A tyrosine one place from the end of the chain, flanked by an aspartate and the terminal histidine, marked one edge of the binding site on the target, a cyanobacterial protein of the plasmid maintenance system killer family. The site continued across several strands to a loop and helix near the N-terminus.

The target sequence was: MIRSAGDKRTKRFLEGDRVKECEQISRKAQLLLRQLNRAKTLQDVSSPRYNRLHQLKGELKEFYSLSIDKQYRIIFRWDSENGDAHDVGITDYH

The starting binder, a nanobody of 123 residues, was: QVQLVESGGGLVQAGGSLRLSCAASGRLFRTYAIAWFRQAPGKEREFVAAVNYKGRTLYADSVKGRFTISRDNAKNTVFLQMNSLKPEDTAVYYCAAGNLFSLARKPDYLSYWGQGTQVTVSS

A model of the two together, with the target as the first chain:
Amino acid sequence: MIRSAGDKRTKRFLEGDRVKECEQISRKAQLLLRQLNRAKTLQDVSSPRYNRLHQLKGELKEFYSLSIDKQYRIIFRWDSENGDAHDVGITDYH
Amino acid sequence: QVQLVESGGGLVQAGGSLRLSCAASGRLFRTYAIAWFRQAPGKEREFVAAVNYKGRTLYADSVKGRFTISRDNAKNTVFLQMNSLKPEDTAVYYCAAGNLFSLARKPDYLSYWGQGTQVTVSS
Repeated sequence: MIRSAGDKRTKRFLEGDRVKECEQISRKAQLLLRQLNRAKTLQDVSSPRYNRLHQLKGELKEFYSLSIDKQYRIIFRWDSENGDAHDVGITDYH
Repeated sequence: QVQLVESGGGLVQAGGSLRLSCAASGRLFRTYAIAWFRQAPGKEREFVAAVNYKGRTLYADSVKGRFTISRDNAKNTVFLQMNSLKPEDTAVYYCAAGNLFSLARKPDYLSYWGQGTQVTVSS
């Protein structure tokens, strides 16, 4: 279950606010966020393969990434003990 | 959430150099793009430079070749090295943070802001 957003803009998006810069990806982002919110394990978001679930490296190793498209990703911390996602953010970098 | 504190501003002669620091608190610093903006009296805030967590950079045309943005993730700090300073660089300099590097030029899309540090370049 999603427990927190990583920034104010993503929080507004999760609350259902219209975020103009995210309109082109809004439907895909909402579908992925619903899947993440229902997830109890990371395997629950690993399919389909084009989600491209992977752990970030180095200093960001607490974070995982899901692909929205070629430009945008969802990043989050995963608490495996409780099955929760924290610091969920929509980002545009690789 | 994140808190941003700028430092390193001051008075410097034209042609001189100054290094600004933006210290960030919180574990989320490493996920943000960090940008510098500046505001001269009577003007709107203007974009200066941005860096994402992987070190990609953007610069305003007016500062390219003179200013260098860098980040030290171990120190949760972003730096703006300002060389060949001109009187028109005089402004309050702000650091700001957000998730969208491609939109870091636009102040409305940066979620967190510092209080600013004054830079004054004298002739």

Residues are numbered sequentially along each chain, not by an antibody scheme. All structures, and all judgements of whether an edit helped or harmed binding, were computed rather than measured.

The first trial made the edit Y32T in the binder's CDR1, where the tyrosine hydrogen-bonded to the backbone of target G6. The computed result was much weaker binding than that of the starting design. No reliable pose emerged, so the new contacts are unknown, but threonine was probably too short to reach that backbone. The edit was discarded.

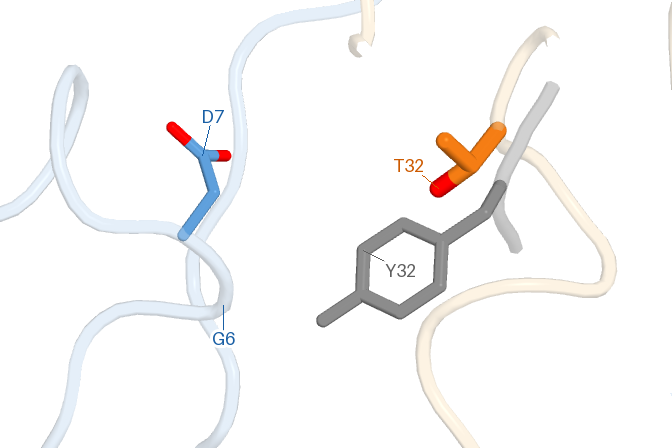
Y32T beside target G6 and D7, with the old side chain in gray, the new one in orange and target residues in blue. In every panel, a dashed line is a polar contact in that particular model; only those that persist from model to model count as bonds in the text.

R27D reversed the charge of a CDR1 arginine that formed a salt bridge with target E62 and lay against the like-charged R77. This change decreased the binder's predicted affinity and was also dropped. The complex again could not be modelled with confidence. An aspartate might have suited R77, but would presumably have turned the attraction to E62 into repulsion.

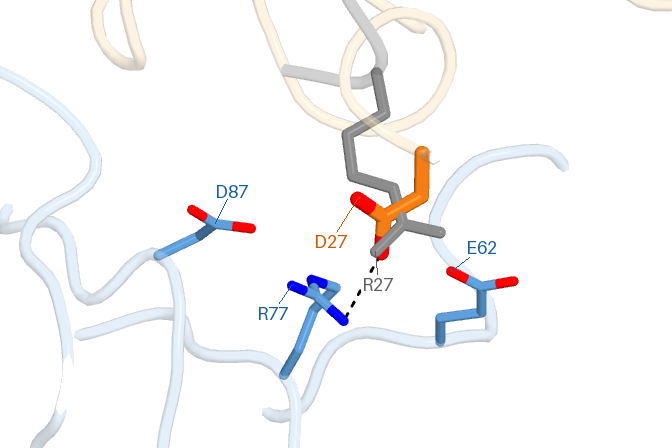
R27D with target E62, R77 and D87.

In CDR3, N99Y replaced an asparagine that touched target D7 and hydrogen-bonded to it and to the backbone of I90, while its own backbone bonded to T91. Adding this edit was expected to make binding tighter, and it was carried forward. The tyrosine kept the T91 bond, packed against target G6, D7, I75 and G89, and hydrogen-bonded to the backbone of D87. Its ring probably filled space left open beside the two glycines, with the hydroxyl anchoring the far end. Binder S111 also gained a hydrogen bond to the backbone of target K8.

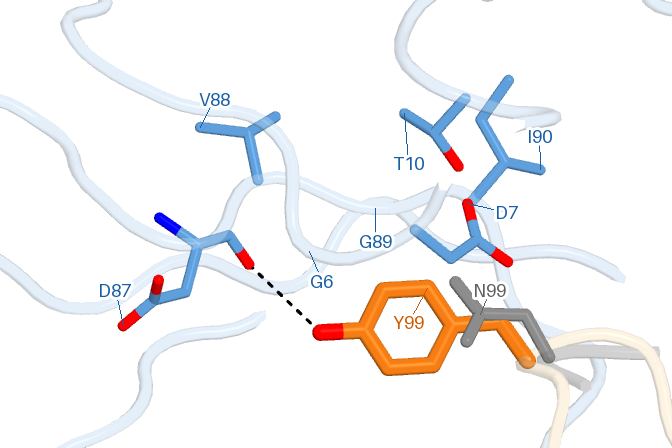
N99Y among target G6, D7, T10 and D87 to I90.

S111A removed the hydroxyl from that CDR3 serine, which also rested against target D7 and K8. With alanine in place, the binder was predicted to underperform the best design so far, and serine stayed. The packing survived, but the K8 hydrogen bond vanished, as did the bond from binder Y99 to target D87. The hydroxyl therefore seemed to help hold the loop in position.

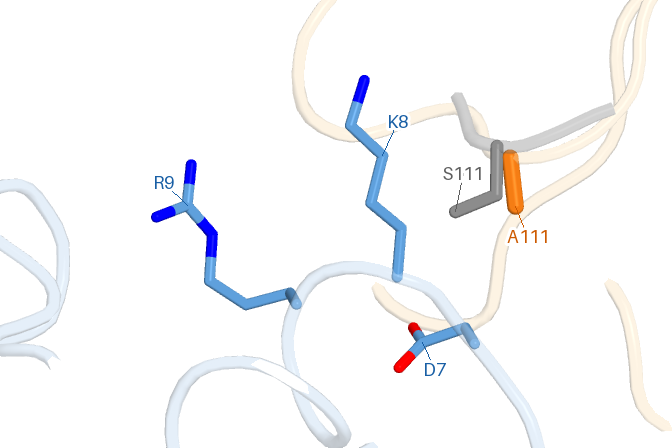
S111A next to target D7, K8 and R9.

T31V and Y32R were tried together in CDR1, where the threonine touched target F63 and I75 and the tyrosine bonded to the backbone of G6. Swapped into the best design so far, the pair boosted modelled binding, and both were kept. Valine added target L60 to the threonine's contacts, and arginine preserved the G6 bond. A methyl in place of a hydroxyl plausibly suited this hydrophobic patch, while arginine had the reach to substitute for tyrosine. Neither edit was tested alone, so the gain could not be divided between them.

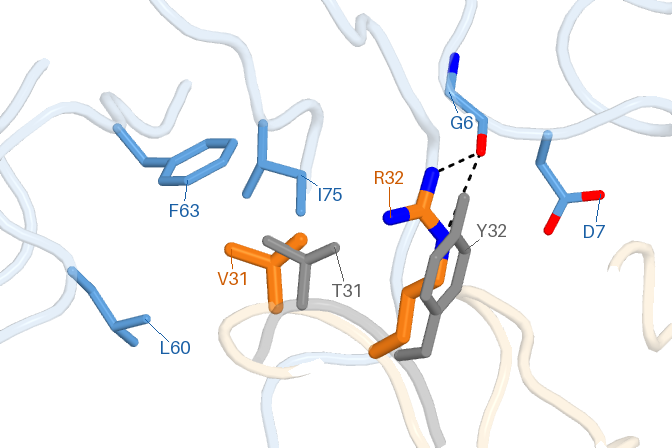
T31V and Y32R with target G6, D7, L60, F63 and I75.

R30A truncated the neighbouring CDR1 arginine, which by then hydrogen-bonded to the backbone of target E59, touched L60 and formed a salt bridge with E62. The calculation indicated tighter binding, and the edit joined the best design so far. Alanine gave up those interactions and settled against target F63. Exposed salt bridges often contribute little, and with binder R27 also available to pair with E62, a small nonpolar group may have fitted better than another long, flexible cation.

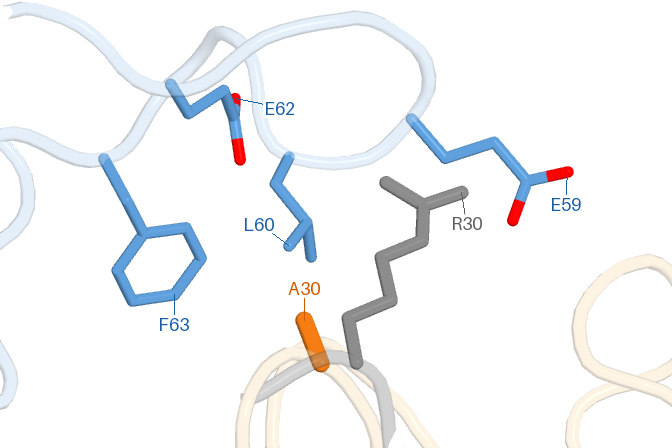
R30A with target E59, L60, E62 and F63.

The next trial combined L100V and Y112I in CDR3. The leucine packed against target Y72, I90, T91 and D92, whereas the tyrosine only grazed A5 and G6. Together these changes sharply decreased the binder's predicted affinity, and neither was retained. Valine touched only target R9, isoleucine made no lasting contact, and binder R27 lost its salt bridge to E62. Valine may have been too short for the leucine's niche, although either edit could have caused the loss.

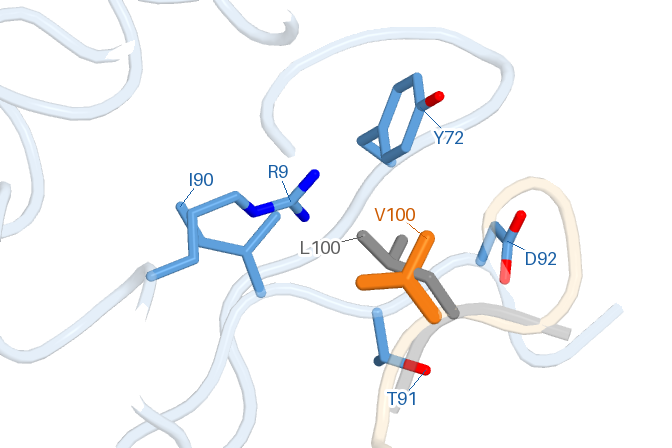
L100V with target R9, Y72, I90, T91 and D92.

L100R changed the same leucine alone, placing a charge at its contact with target Y72 and I90 to D92. Adding it was expected to make binding far weaker, so leucine remained. Arginine still reached Y72 and I90 but no longer packed against T91 or D92, and a new salt bridge from binder R32 to target D87 did not compensate. This partly hydrophobic niche apparently preferred the shape and nonpolar character of leucine.

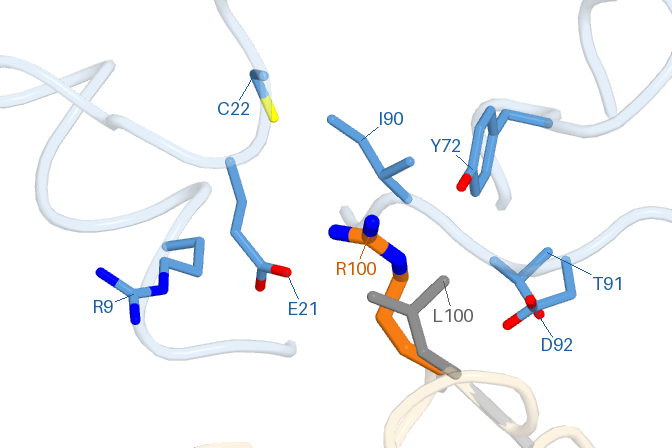
L100R with target R9, E21, C22, Y72 and I90 to D92.

Y99W enlarged the CDR3 ring that lay against target G6, D7, I75, G89 and T91 and bonded to the backbone of D87. With tryptophan in place, the modelled binder fell far short of the best design so far, and the edit was rejected. The indole kept most of the packing and hydrogen-bonded to D7, but the D87 bond was gone. Extra aromatic surface appeared to be no substitute for a well-placed hydroxyl.

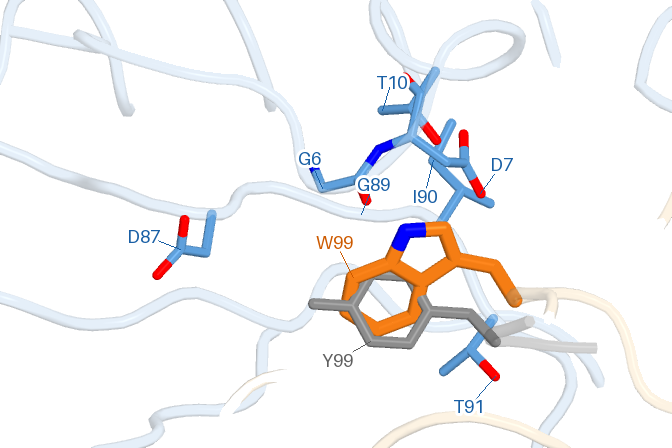
Y99W among target G6, D7, T10, D87 and G89 to T91.

L110F altered a CDR3 leucine that only brushed target K8. Swapped into the best design so far, it severely impaired predicted binding and was set aside. Phenylalanine found no stable contact with the target, and the pose shifted, separating binder R27 from target R77 and binder V31 from target F63. The leucine may have supported the shape of its own loop in a way that the bulkier ring could not.

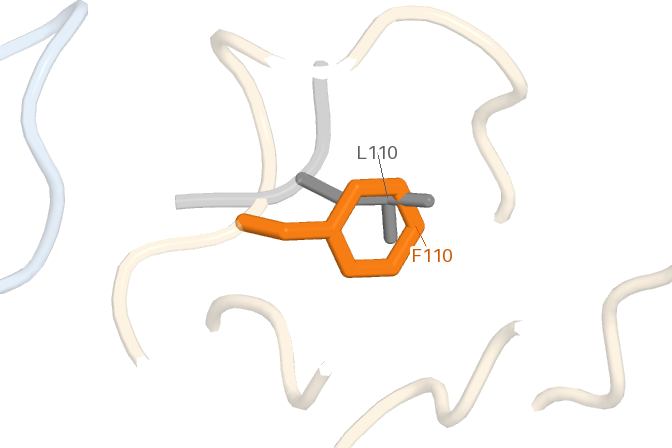
L110F, with no target residue near enough to be drawn.

F101L replaced a CDR3 phenylalanine whose only contact was a hydrogen bond from its backbone to target D92. Binding was computed to be much weaker, and phenylalanine was kept. Leucine preserved that bond, although binder Y53 lost a hydrogen bond to target E59. The local contacts did not explain so large an effect; the ring perhaps had a structural role within the binder.

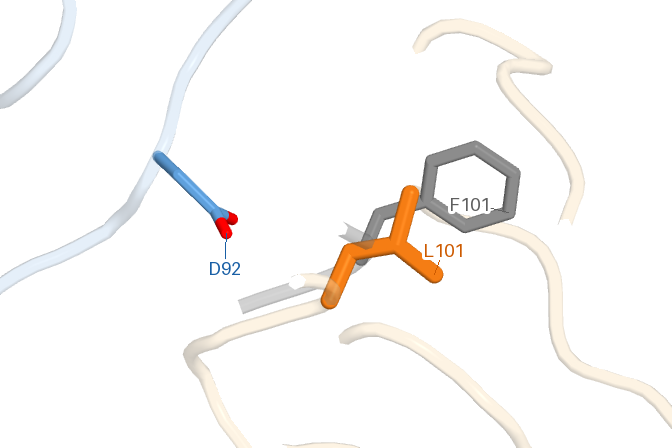
F101L beside target D92.

In CDR2, Y53P replaced that tyrosine, which packed against target L60 as well as bonding to E59. The change lowered the binder's predicted affinity and was not adopted. Proline made neither contact and only skimmed target Y93, and new CDR3 interactions with target E21 did not make up the difference. Proline lacks both the reach and the hydroxyl of tyrosine, and may also have strained the loop.

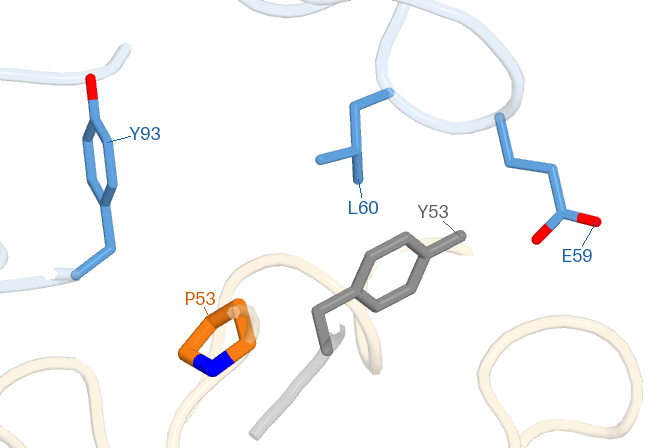
Y53P with target E59, L60 and Y93.

Y112T shortened the CDR3 tyrosine that lightly touched target A5 and G6. This edit was expected to weaken binding greatly, and it was discarded. Threonine held no steady contact, while binder Y53 lost its bond to target E59 and binder L100 drew away from target D92. The tyrosine's faint contacts could hardly account for the loss, suggesting that it braced the base of the loop.

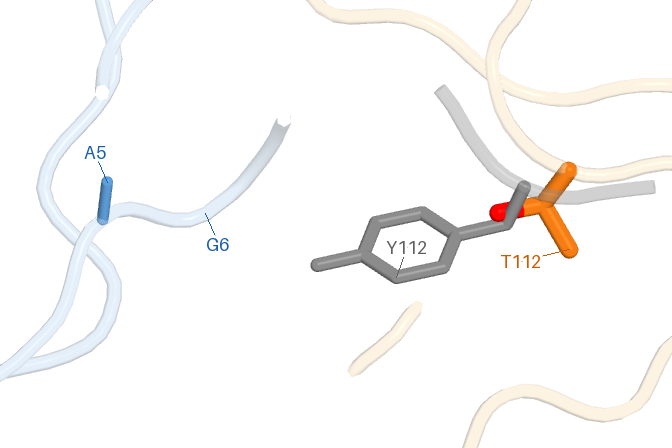
Y112T near target A5 and G6.

R32H and F101H were introduced together, replacing the CDR1 arginine bonded to the backbone of target G6 and the CDR3 phenylalanine whose backbone bonded to target D92. With both histidines in place, the binder was predicted to perform far below the best design so far, which stood unchanged. H101 kept the D92 bond, but H32 scarcely reached G6, and binder Y99 stopped packing against target T91. The missing G6 bond and the missing phenylalanine could each have contributed.

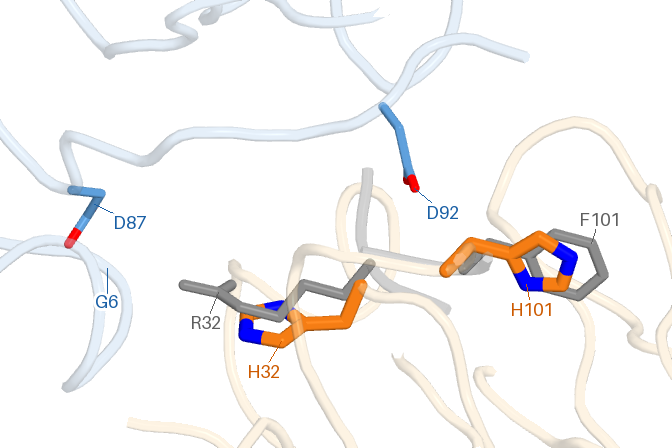
R32H and F101H with target G6, D87 and D92.

R32M changed only the binder arginine that bonded to the backbone of target G6. Swapped into the best design so far, it impaired modelled binding and was dropped. Methionine made only glancing contact with G6, having length but no side-chain hydrogen-bond donor. Taken with tyrosine, threonine and histidine at this position, the result suggested a need for both reach and a donor.

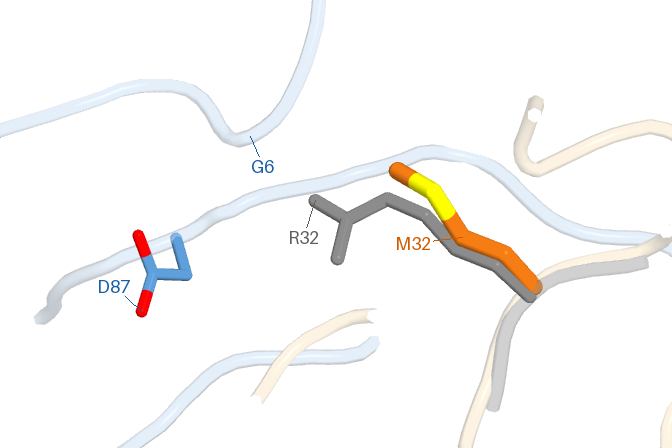
R32M with target G6 and D87.

Y99F removed just the hydroxyl from the CDR3 tyrosine that spanned target G6, D7, I75, G89 and T91 and bonded to the backbone of D87. The computed outcome was much weaker binding, so tyrosine stayed. Phenylalanine retained most of the packing and the backbone bond to T91, but lost the D87 bond and the contact with I75. As with tryptophan, a ring without the hydroxyl seemed insufficient.

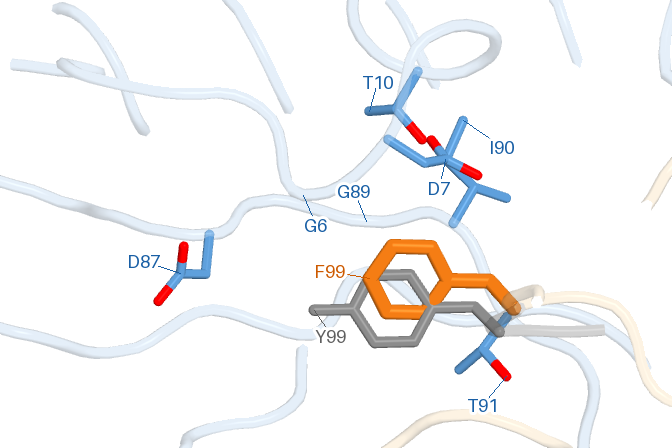
Y99F among target G6, D7, T10, D87 and G89 to T91.

R27H and Y112H together replaced the CDR1 arginine that lay against target E62 and R77, forming a salt bridge with the former, and the CDR3 tyrosine that grazed target A5 and G6. The pair decreased the binder's predicted affinity and was not kept. H27 hydrogen-bonded to E62 and R77 and still packed against R77, but the salt bridge was lost; H112 only brushed G6. Either the lost charge or the smaller ring at position 112 could have been responsible.

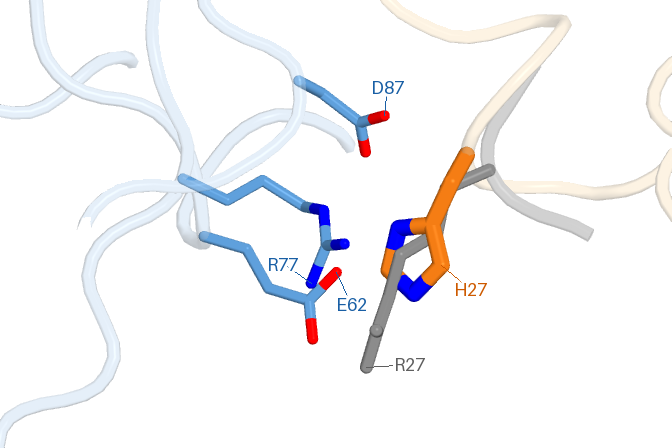
R27H with target E62, R77 and D87.

The best design overall carried R30A, T31V, Y32R and N99Y. It was predicted to bind far better than the starting design, although its modelled interface was only moderately certain.

Its sequence was: QVQLVESGGGLVQAGGSLRLSCAASGRLFAVRAIAWFRQAPGKEREFVAAVNYKGRTLYADSVKGRFTISRDNAKNTVFLQMNSLKPEDTAVYYCAAGYLFSLARKPDYLSYWGQGTQVTVSS

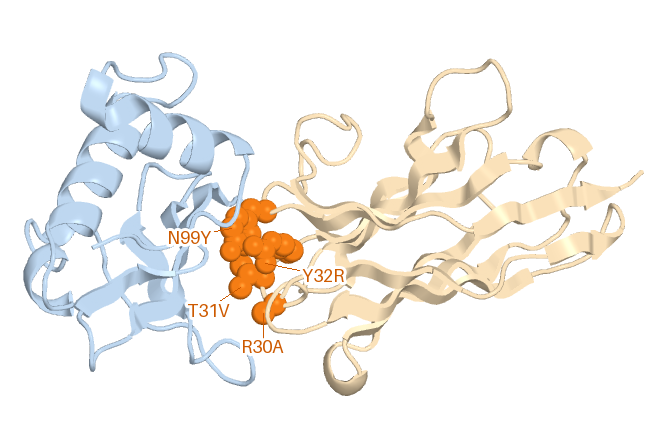
The final complex, with the target in pale blue, the binder in pale orange and the side chains that differ from the start as orange spheres.

Against this target, the predictions favored a binder that joined hydrophobic packing to hydrogen bonds with the target's backbone. In CDR3 they favored tyrosine at 99, lying across target G6 and G89 and bonding to D87; leucine at 100, against target Y72 and I90; and serine at 111, bonding to target K8. In CDR1 they favored small nonpolar residues at 30 and 31 on the patch around target F63, with the valine supported only as part of a pair, a long hydrogen-bond donor at 32 for target G6, and arginine at 27 for target E62. In CDR2, tyrosine at 53 was preferred beside target E59 and L60.

The predictions disfavored removing the hydroxyls at binder positions 99 and 111, and introducing an acid at 27, a short or nonpolar residue at 32, proline at 53 or arginine at 100. They also favored leaving binder F101, L110 and Y112 alone: these side chains had little or no contact with the target, yet every variant that altered one was computed to bind less well.